Antibody variants against the RNA-binding protein KhpA

The starting design is an antibody Fv that lies across a helix and a strand edge of KhpA, a bacterial RNA-binding protein. Nothing here is measured: the structures and all effects on binding are a model's predictions.

Target: MSHNKHNDDSDLTGLVEYIAKSLVDDPTQVKVRRRDSNNAVILELKVAPQDTGRIIGKGGRVANAIRNLLRVGESDSRSKRVILKIQ

Starting design: VH: EVQLVESGGGLIQPGGSLRLSCSASEFTVGDVDMTWVRQAPGKGLEWVSIILSDGRTRYADSVKGRFSISRDDSRNTLYLQMNSLRAEDTAVYYCARPDPLVIAVNGPSALDIWGQGTMVTVSS VL: QSALTQPPSASGSPGQSVTISCTGTRSFEINDDLLSWYQQHPGKAPKLIISEVSKRPSGVPARFSGSKSGNRASLTVSGLQTEDEADYYCSSVDFSTNSLVFGTGTKVTVL

Here is the predicted structure of the unmutated complex.
């Protein structure tokens, strides 16, 4: 059985991708990349330019709602050092 | 235009209480994280408190147990209740909103919108 | 004592460059993606001028640039102009407390 470390225990990449594809006009341009920073994990979300406003929402309300869903399992030490970047 | 306006500052004696308000326009305070930062006269910036969009709160050690951050969505207003005030609490208090493009899941982010501040002076 | 240390002052003549450092203490590791810089003119609120180490928010002139190497971040103001005279603060996240930390501040003087 192959081991995929960026999908191990918590697939936050897949969760962000699923949520974003549900919110945008063009789900084919949704890309989520997991990247390690020196003391945190970065989830980089890219959407079609016309969808950026949908993903952010007024005042950031949609972006923060996505963030709140990522807090599932917040007792898990991994989720405490996660950063969502919208590109 | 997105704006934050603080009010409620003033002169108070040590041991007294004040409640600061921060009114927001063009967004809902309950939908995002909101932060208080203070600056003593002639000094640097000091983080005071955050209320996360999910309602969790955090405080700097220097104010923990004395200050309480809250919000009222019906008035679209962030509050800082300050009790047991001390001379070292003398500062301009700013409210601020984080950058929506970079979001720490469990903590604060860079602050892209700031109010102009309200002055609190704690003096006998 | 602040976890982020800056020189108290820096200066340059118009058109020159000024570089301001921001160094984490031995016990504070600056994250490669969560370092910000704020500009503050006297009597005014701080303004975010750099986020994510090197990214400029909309409306910030290209003469402001940021970088990081190890536990030391730098803000460079090139082509120094009179309006760049201000206080500058770095800021990062303390993951142990999930709080913001501000640097000690640097007053930039344009000669």
């Amino acid at each position: 059985m192959s081991h995929n470390k960026h999908n191990d225990d918590s697939d936050l990449t897949g969760l962000v991708e699923y949520i974003a594809k549900s919110l945008v006009d063009d789900p084919t341009q949704v890309k989520v990349r997991r990247r390690d920073s020196n003391n945190a994990v970065i989830l980089e979300l890219k959407v079609a330019p016309q969808d950026t406003g949908r993903i952010i929402g007024k005042g950031g309300r949609v972006a923060n709602a996505i963030r709140n869903l990522l807090r599932v399992g917040e007792s898990d030490s991994r989720s405490k050092r996660v950063i969502l970047k919208i590109q | 235009e997105v704006q934050l306006v603080e009010s409620g500052g003033g002169l108070i004696q040590p041991g007294g209480s004040l409640r600061l308000s921060c009114s927001a326009s063009e967004f809902t305070v309950g939908d995002v994280d909101m932060t208080w930062v203070r600056q003593a006269p002639g000094k640097g910036l000091e983080w005071v408190s955050i209320i996360l969009s999910d309602g969790r709160t955090r405080y700097a050690d220097s104010v923990k147990g004395r200050f309480s951050i809250s919000r009222d969505d019906s008035r679209n207003t962030l509050y800082l209740q300050m009790n047991s005030l001390r001379a070292e609490d003398t500062a301009v208090y700013y409210c601020a909103r984080p950058d929506p493009l970079v979001i720490a899941v469990n903590g604060p982010s860079a602050l892209d919108i700031w109010g102009q501040g309200t002055m609190v002076t704690v003096s006998s | 004592q602040s976890a982020l240390t800056q020189p108290p002052s820096a200066s340059g003549s118009p058109g020159q460059s000024v570089t301001i450092s921001c160094t984490g203490t031995r016990s504070f590791e600056i994250n490669d993606d969560l370092l910000s810089w704020y500009q503050q003119h006297p009597g005014k609120a701080p303004k975010l001028i750099i986020s994510e180490v090197s990214k400029r928010p909309s409306g910030v002139p290209a003469r402001f640039s940021g970088s990081k190497s190890g536990n030391r971040a730098s803000l460079t103001v090139s082509g120094l102009q009179t309006e760049d005279e201000a206080d500058y603060y770095c800021s990062s996240v303390d993951f142990s407390t999930n709080s913001l930390v501000f640097g000690t501040g640097t007053k930039v003087t344009v000669l």

Binder residues carry H: or L: for the heavy or light chain, target residues have no prefix, and numbering runs sequentially along each chain.

In CDR-H3, H:Leu101, H:Ile103 and H:Val105 pair their backbones with Ile86, Leu84 and Val82, while their side chains reach Ile56, Ala63 and Leu70. Nearby, H:Asp31, H:Asp33 and H:Asp54 form salt bridges with Arg61, Arg67 and Arg71. The light chain covers Ser37 to Asn39 and offers acidic partners to Lys85.

The first variant combines H:p.Asp54Val and L:p.Ile30Lys. The aspartate pairs with Arg71, and the isoleucine backbone hydrogen-bonds to Asn38. Predicted affinity falls sharply. Valine only grazes Asn68, lysine finds no steady partner, and H:Arg56 loses its salt bridge to Glu74. Removing an acid beside an arginine-rich helix plausibly contributes.

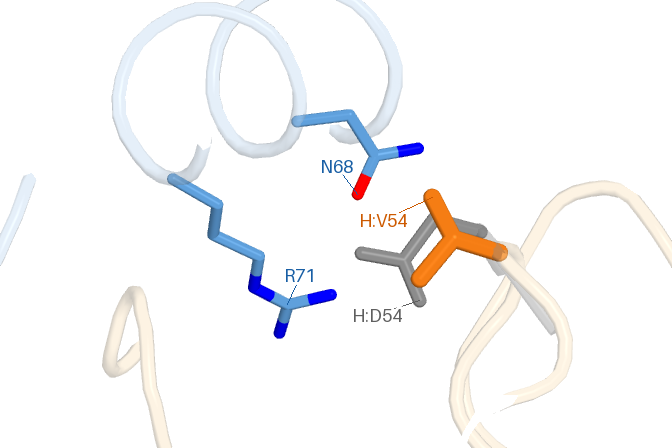
H:p.Asp54Val near Asn68 and Arg71, with the old side chain gray, the new one orange and target residues blue. Each close-up shows one of several predicted models, with close polar atoms joined by dashes; a bond that most other predictions lack is treated as absent in the text.

Next come H:p.Val32Tyr, H:p.Gly107Asp and L:p.Phe95Asn. The valine rests on Gly60 and Asn64, the glycine brushes Arg67, and the phenylalanine covers Asn39, Ala40 and Arg81. This variant is a poorer predicted binder. Tyrosine hydrogen-bonds to the Gly59 backbone and both other new residues engage Arg81, but H:Pro100 leaves Ile56. The polar gains may not repay the lost packing.

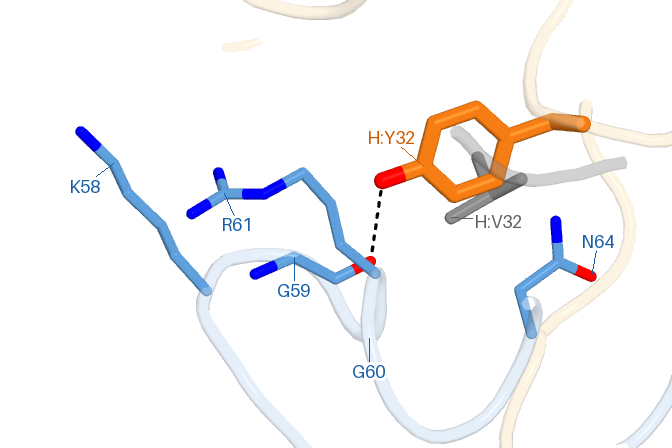
H:p.Val32Tyr beside target Gly59, Gly60 and Asn64.

H:p.Glu26Leu, H:p.Phe27Trp and H:p.Val102Glu replace residues that respectively skim Lys58, lie on Gly59 and lean against Lys85. The variant is predicted to bind more weakly. Leucine and tryptophan keep the old contacts, whereas glutamate makes no lasting one, despite its charge being opposite to that of Lys85. That lost contact may be part of the cost.

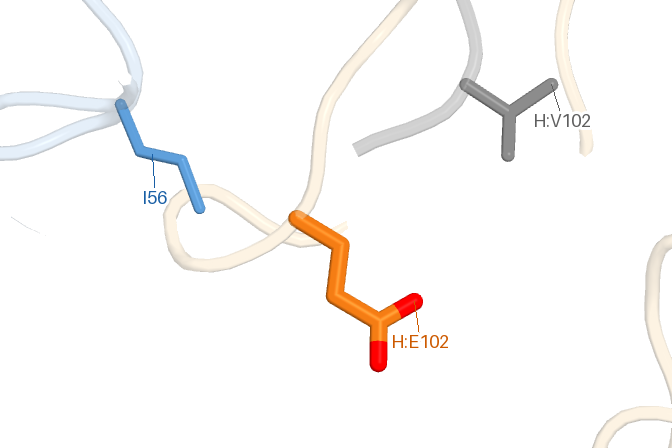
H:p.Val102Glu near target Ile56, with the old binder laid onto the new pose.

Another variant pairs H:p.Leu52Phe with H:p.Val105Ala. The leucine lightly touches Arg67 and Arg71, and the valine side chain sits against Leu70 and Val82. Predicted affinity is essentially unchanged, and neither edit is kept. Phenylalanine stays peripheral, while alanine preserves that packing and the backbone pairing, suggesting that a smaller nonpolar residue can serve here.

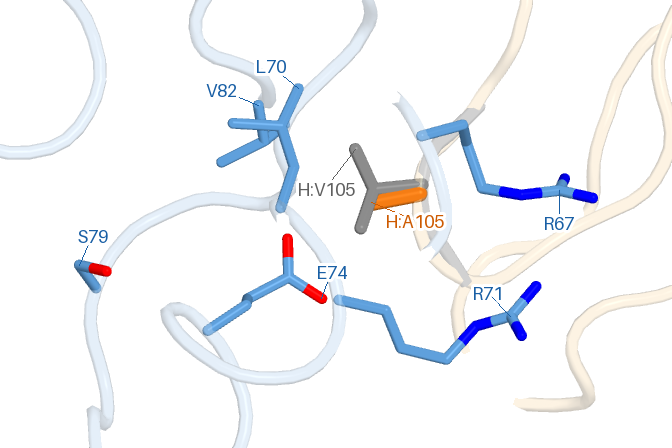
H:p.Val105Ala among target Arg67, Leu70, Arg71 and Val82.

H:p.Ile103Ser, H:p.Val105Glu, H:p.Gly107Ser and L:p.Phe95Ser come together. The isoleucine contacts Ala63 and Arg67, the valine Leu70 and Val82, and the phenylalanine Asn39, Ala40 and Arg81; the glycine grazes Arg67. By the model, this variant is far less likely to bind. It cannot be placed reliably, so no new contacts can be read. Making three hydrophobic contact residues polar is a likely cause.

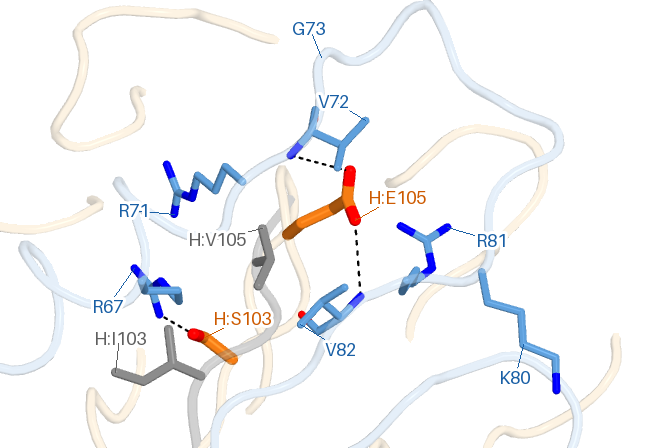
H:p.Val105Glu and H:p.Ile103Ser with target Arg67, Arg71 and Val82.

H:p.Asp31Gln, H:p.Leu52Trp and H:p.Arg97Ser alter the partner of Arg61, a light contact with Arg67 and Arg71, and another with Gly59. Predicted affinity drops steeply. The model finds no dependable arrangement, leaving lost charge pairing and tryptophan's bulk as conjectures only.

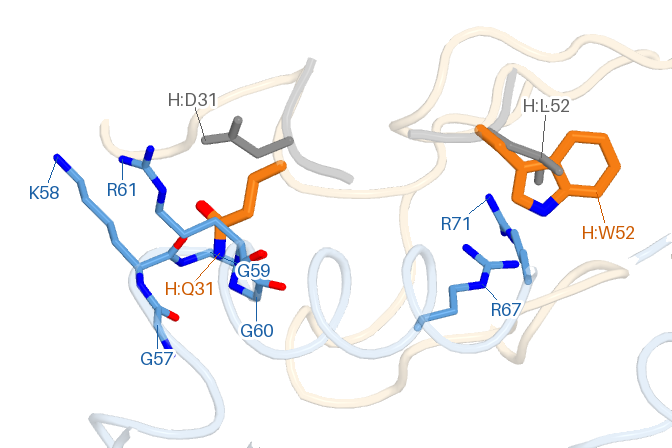
H:p.Asp31Gln and H:p.Leu52Trp laid onto the earlier design's pose, near target Arg61, Arg67 and Arg71.

The next variant carries H:p.Arg97Glu, H:p.Ile103Val, L:p.Phe95Val and L:p.Ser96Gly. The arginine skims Gly59, the isoleucine meets Ala63 and Arg67, the phenylalanine spans Asn39, Ala40 and Arg81, and the serine has no regular partner. It is a much poorer predicted binder. H:Val103 no longer reaches Ala63, L:Val95 keeps only Arg81, and H:Asp33 switches from Arg67 to Arg71. The smaller side chains probably cover too little surface.

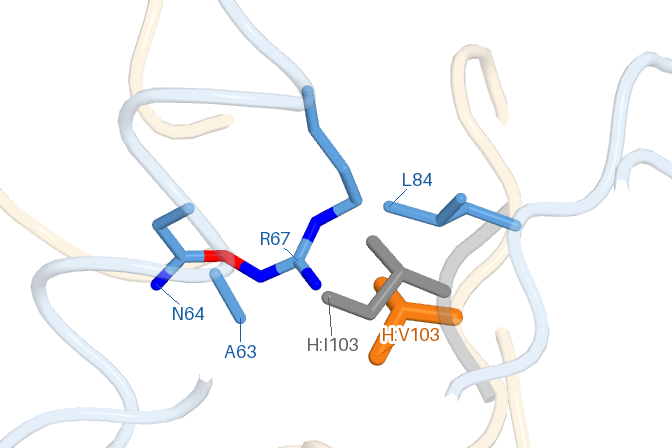
H:p.Ile103Val among target Ala63, Asn64, Arg67 and Leu84.

H:p.Val105Ile and L:p.Asn31Asp change the valine on Leu70 and Val82 and an asparagine hydrogen-bonded to Ser37, Asn38 and Asn39. Binding is predicted to be far weaker. Isoleucine adds packing against Arg67 and Arg71, but aspartate loses Asn38, and L:Asp33 loses Ser37. Unlike an amide, a carboxylate cannot donate hydrogen bonds, which may upset this network, though crowding by isoleucine is also possible.

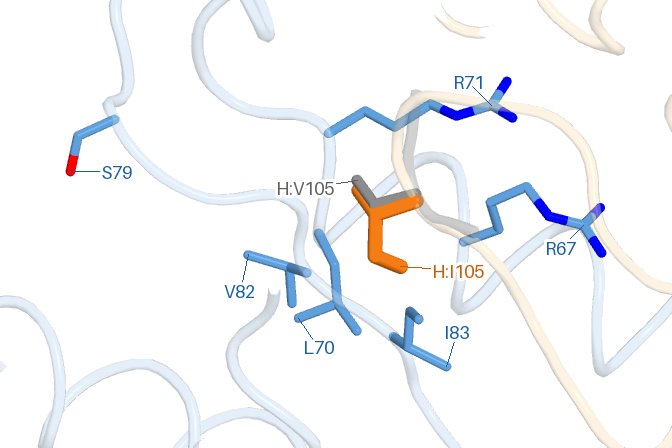
H:p.Val105Ile beside target Arg67, Leu70, Arg71 and Val82.

H:p.Ala104Arg and H:p.Asn106Gly flank that valine. The alanine backbone bonds to Arg67, while the asparagine bonds to the Ser79 backbone and rests on Lys80. Predicted affinity rises, and this becomes the working design. Arginine keeps the Arg67 bond and reaches the Lys80 backbone, and glycine pairs backbone to backbone with Ser79. Glycine's flexibility may help the loop fit, although contacts also rearrange in CDR-H1 and CDR-H2.

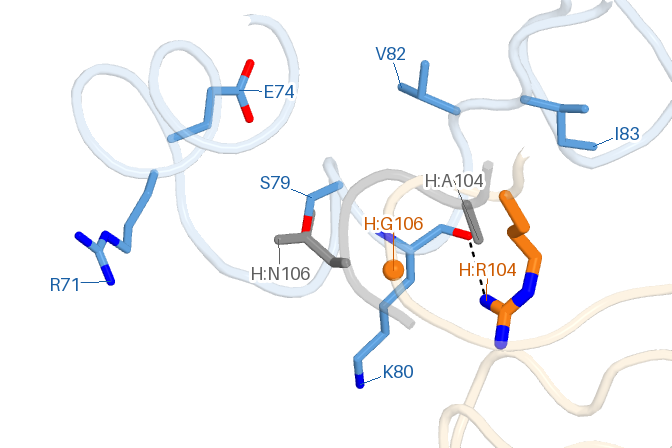
H:p.Ala104Arg and H:p.Asn106Gly near target Ser79, Lys80 and Val82.

H:p.Ser53His, H:p.Asp54His and H:p.Ile103Leu follow. In the working design, the serine bonds to Asn64 and Arg67, the aspartate touches Asn64, and the isoleucine lies against Ala63 and Leu84. The model rates this variant less likely to bind. H:His53 meets Asn64 and Asn68, H:His54 scarcely engages, and leucine trades Ala63 for Arg67. Two bulky rings and one acid fewer may suit the basic helix poorly; leucine's own effect is not isolated.

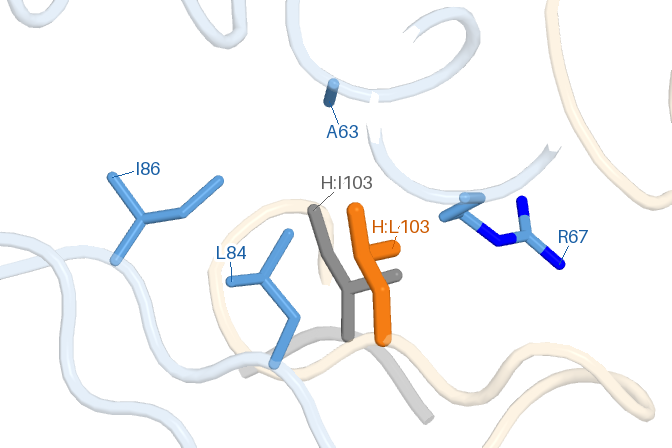
H:p.Ile103Leu with target Ala63, Arg67, Leu84 and Ile86.

Now consider H:p.Arg56Asp, H:p.Arg58Gln, H:p.Arg104Asn and L:p.Ile30Gly. H:Arg56 lies against Arg67 and Arg71, H:Arg58 has no stable contact, H:Arg104 bonds to Arg67 and Lys80, and L:Ile30 to Asn38. The result is a better predicted binder, and all four edits are carried forward. In a shifted pose, H:Asp56 forms a salt bridge with Arg71, glutamine stays free, asparagine keeps only the Arg67 bond, and glycine bonds to Ser37. Turning repulsion into attraction at Arg71 is a plausible contributor.

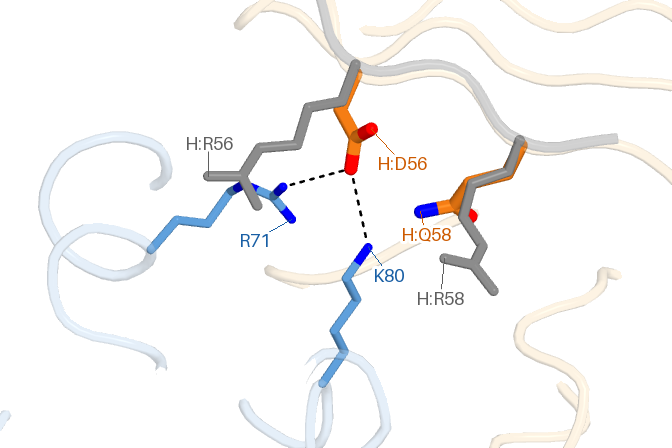
H:p.Arg56Asp and H:p.Arg58Gln near target Arg71 and Lys80, with the old binder laid onto the new pose.

H:p.Asp33Leu and H:p.Arg97Thr replace the salt-bridge partner of Arg67 and an arginine now resting on Gly59. Predicted affinity falls far below that of the working design. No trustworthy pose emerges to explain it, but depriving Arg67 of its countercharge could be costly.

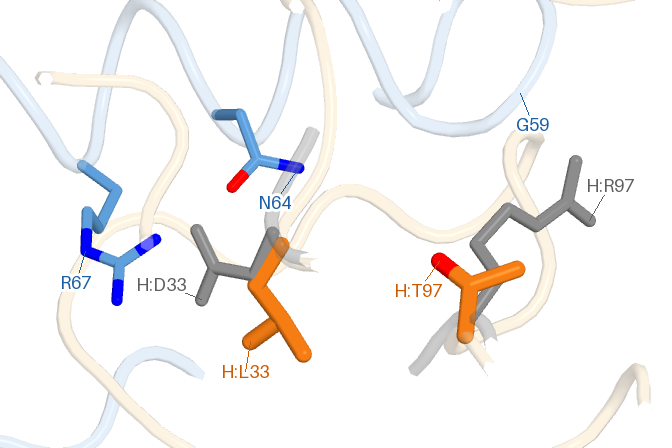
H:p.Asp33Leu and H:p.Arg97Thr laid onto the earlier design's pose, near target Gly59, Asn64 and Arg67.

With H:p.Asp31His, H:p.Val32Glu and H:p.Ile103Asn, the old residues touch Arg61, Gly60 and the patch of Ala63, Arg67 and Leu84, respectively. The variant is predicted to bind much more weakly. The binder moves, histidine and glutamate lose contact, and salt bridges to Arg67 and Arg71 break. Asparagine bonds to Arg67 and Leu84, but probably cannot replace hydrophobic packing and backbone pairing.

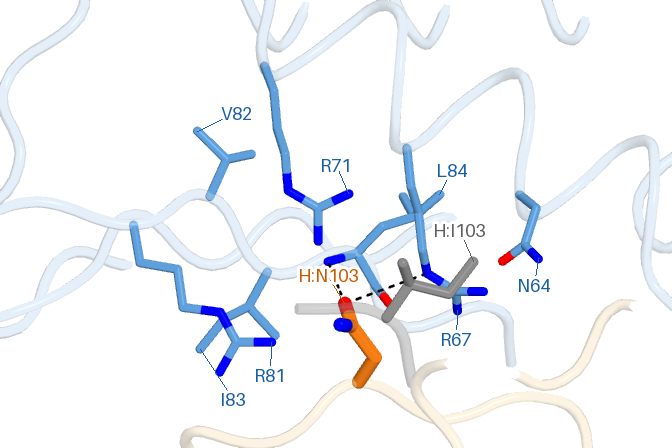
H:p.Ile103Asn near target Asn64, Arg67 and Leu84.

Another variant combines H:p.Asp31Ser, H:p.Ser53Ala, H:p.Leu101Asp and L:p.Phe95Trp. The aspartate touches Arg61, the serine Asn68, the leucine Ile56 and Ile86, and the phenylalanine Asn39 and Ala40. It is a far poorer predicted binder. The new serine and alanine make only glancing contacts, and tryptophan exchanges Ala40 for Arg81. H:Asp101 keeps its backbone bond but packs against neither isoleucine, so a charge seems ill suited there.

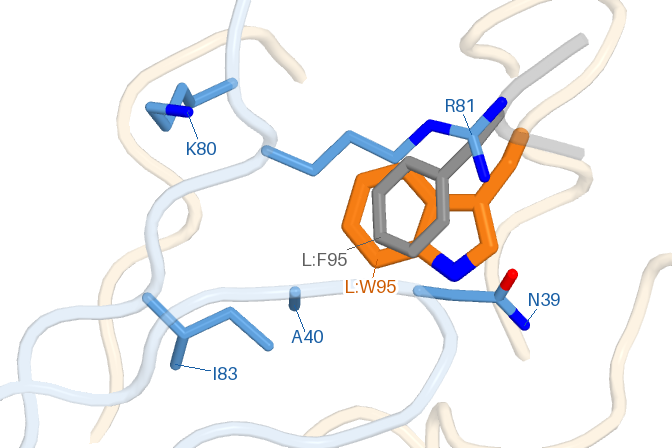
L:p.Phe95Trp beside target Asn39, Ala40 and Arg81.

H:p.Asp31Glu, H:p.Pro100Ile, H:p.Leu101Gly and H:p.Val105Phe change the Arg61 contact, the proline on Ile56, the leucine on Ile56 and Ile86, and the valine by Leu70 and Val82. A large fall in predicted affinity follows. Glutamate pairs its backbone with Gly60, isoleucine keeps Ile56, and glycine retains only the Ile86 backbone bond. As the pose shifts, phenylalanine leaves Leu70 for Ala63, Ile66 and Leu84. Too little bulk at H:101 and too much at H:105 may unseat the loop.

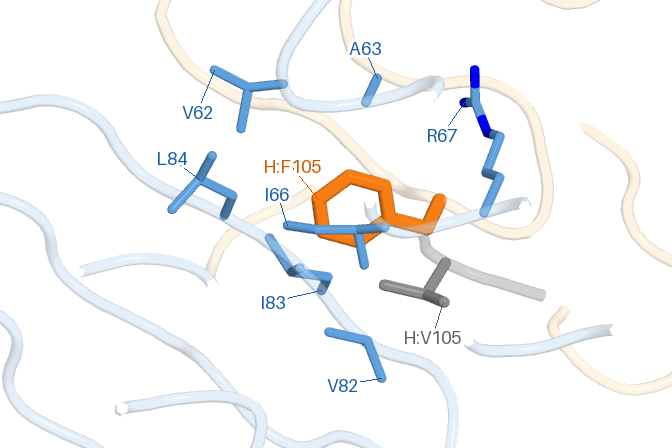
H:p.Val105Phe among target Ala63, Ile66, Arg67, Val82 and Leu84.

Next are H:p.Glu26Leu, H:p.Ile103Leu and H:p.Ala110Pro. The glutamate brushes Lys58, the isoleucine contacts Ala63, Arg67 and Leu84, and the alanine has no steady partner. This variant is predicted to bind more tightly and becomes the working design. H:Leu103 lies along Ala63, Asn64 and Arg67, still paired with the Leu84 backbone, while H:Leu26 stays marginal. Proline makes no contact but may stiffen the loop. Both leucine edits appear earlier in poorer predicted binders, so context seems to matter.

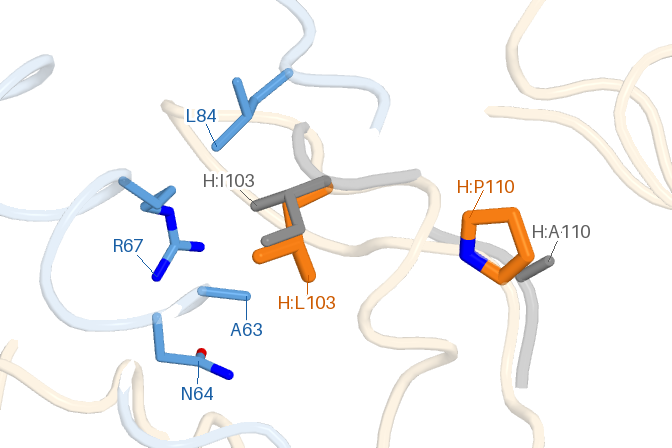
H:p.Ile103Leu and H:p.Ala110Pro with target Ala63, Asn64, Arg67 and Leu84.

H:p.Val32Leu, H:p.Leu103Tyr, L:p.Phe28Asp and L:p.Phe95Thr come as a set. The valine touches Gly60 and Asn64, and the leucine Ala63, Asn64 and Arg67; L:Phe28 grazes Asn39, and L:Phe95 covers Asn39, Ala40 and Arg81. Binding becomes much less likely, by the model. The pose changes, and although aspartate bonds to Asn39, tyrosine loses Ala63 and Asn64, and H:Leu32 and L:Thr95 hardly reach the target. Poorer packing at several sites probably explains the loss.

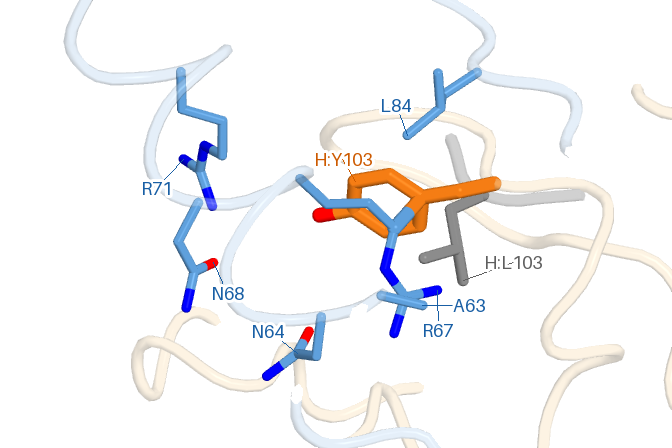
H:p.Leu103Tyr near target Ala63, Asn64, Arg67 and Leu84.

H:p.Asp31His and L:p.Asp33Tyr replace two acids. The first rests on Arg61; the second pairs with Arg35 and Lys85, touches Ile42 and sits near Glu44. Predicted affinity holds about level, and the working design stays. Histidine keeps Arg61, while tyrosine lies against Ile42, Ile83 and Lys85 and hydrogen-bonds to Glu44. Added packing and relief of repulsion may offset the lost salt bridges.

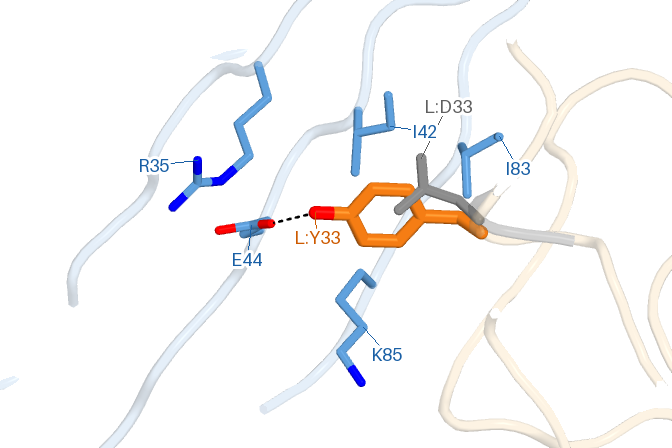
L:p.Asp33Tyr among target Arg35, Ile42, Glu44, Ile83 and Lys85.

The best design overall is a far better predicted binder than the start. Its net edits are H:p.Glu26Leu, H:p.Arg56Asp, H:p.Arg58Gln, H:p.Ile103Leu, H:p.Ala104Asn, H:p.Asn106Gly, H:p.Ala110Pro and L:p.Ile30Gly.

Final design: VH: EVQLVESGGGLIQPGGSLRLSCSASLFTVGDVDMTWVRQAPGKGLEWVSIILSDGDTQYADSVKGRFSISRDDSRNTLYLQMNSLRAEDTAVYYCARPDPLVLNVGGPSPLDIWGQGTMVTVSS VL: QSALTQPPSASGSPGQSVTISCTGTRSFEGNDDLLSWYQQHPGKAPKLIISEVSKRPSGVPARFSGSKSGNRASLTVSGLQTEDEADYYCSSVDFSTNSLVFGTGTKVTVL

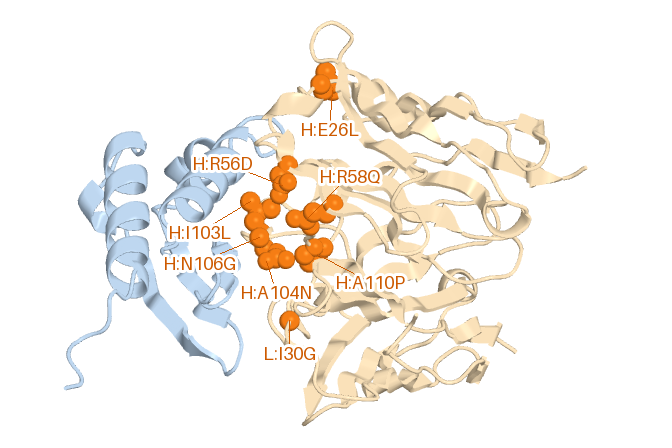
The final complex, with the target pale blue, the binder pale orange and side chains that differ from the start as orange spheres.

Since no edit is tried alone, the preferences at each position are inferences. The predictions favor a CDR-H3 that pairs its backbone with Val82, Leu84 and Ile86 and presents aliphatic side chains: leucine at H:101, leucine or isoleucine at H:103, and valine or alanine at H:105. Glycine at H:106 and proline at H:110 accompany predicted gains. Around this core, the predictions favor acids at H:33, H:54 and H:56 facing Arg67 and Arg71, a compact valine at H:32, asparagine at L:31 and phenylalanine at L:95. H:31 and L:33 appear more tolerant.

They argue against polar or aromatic replacements at the three core positions, stripping the side chain from H:101, shrinking L:95, and placing positive charge beside Arg71.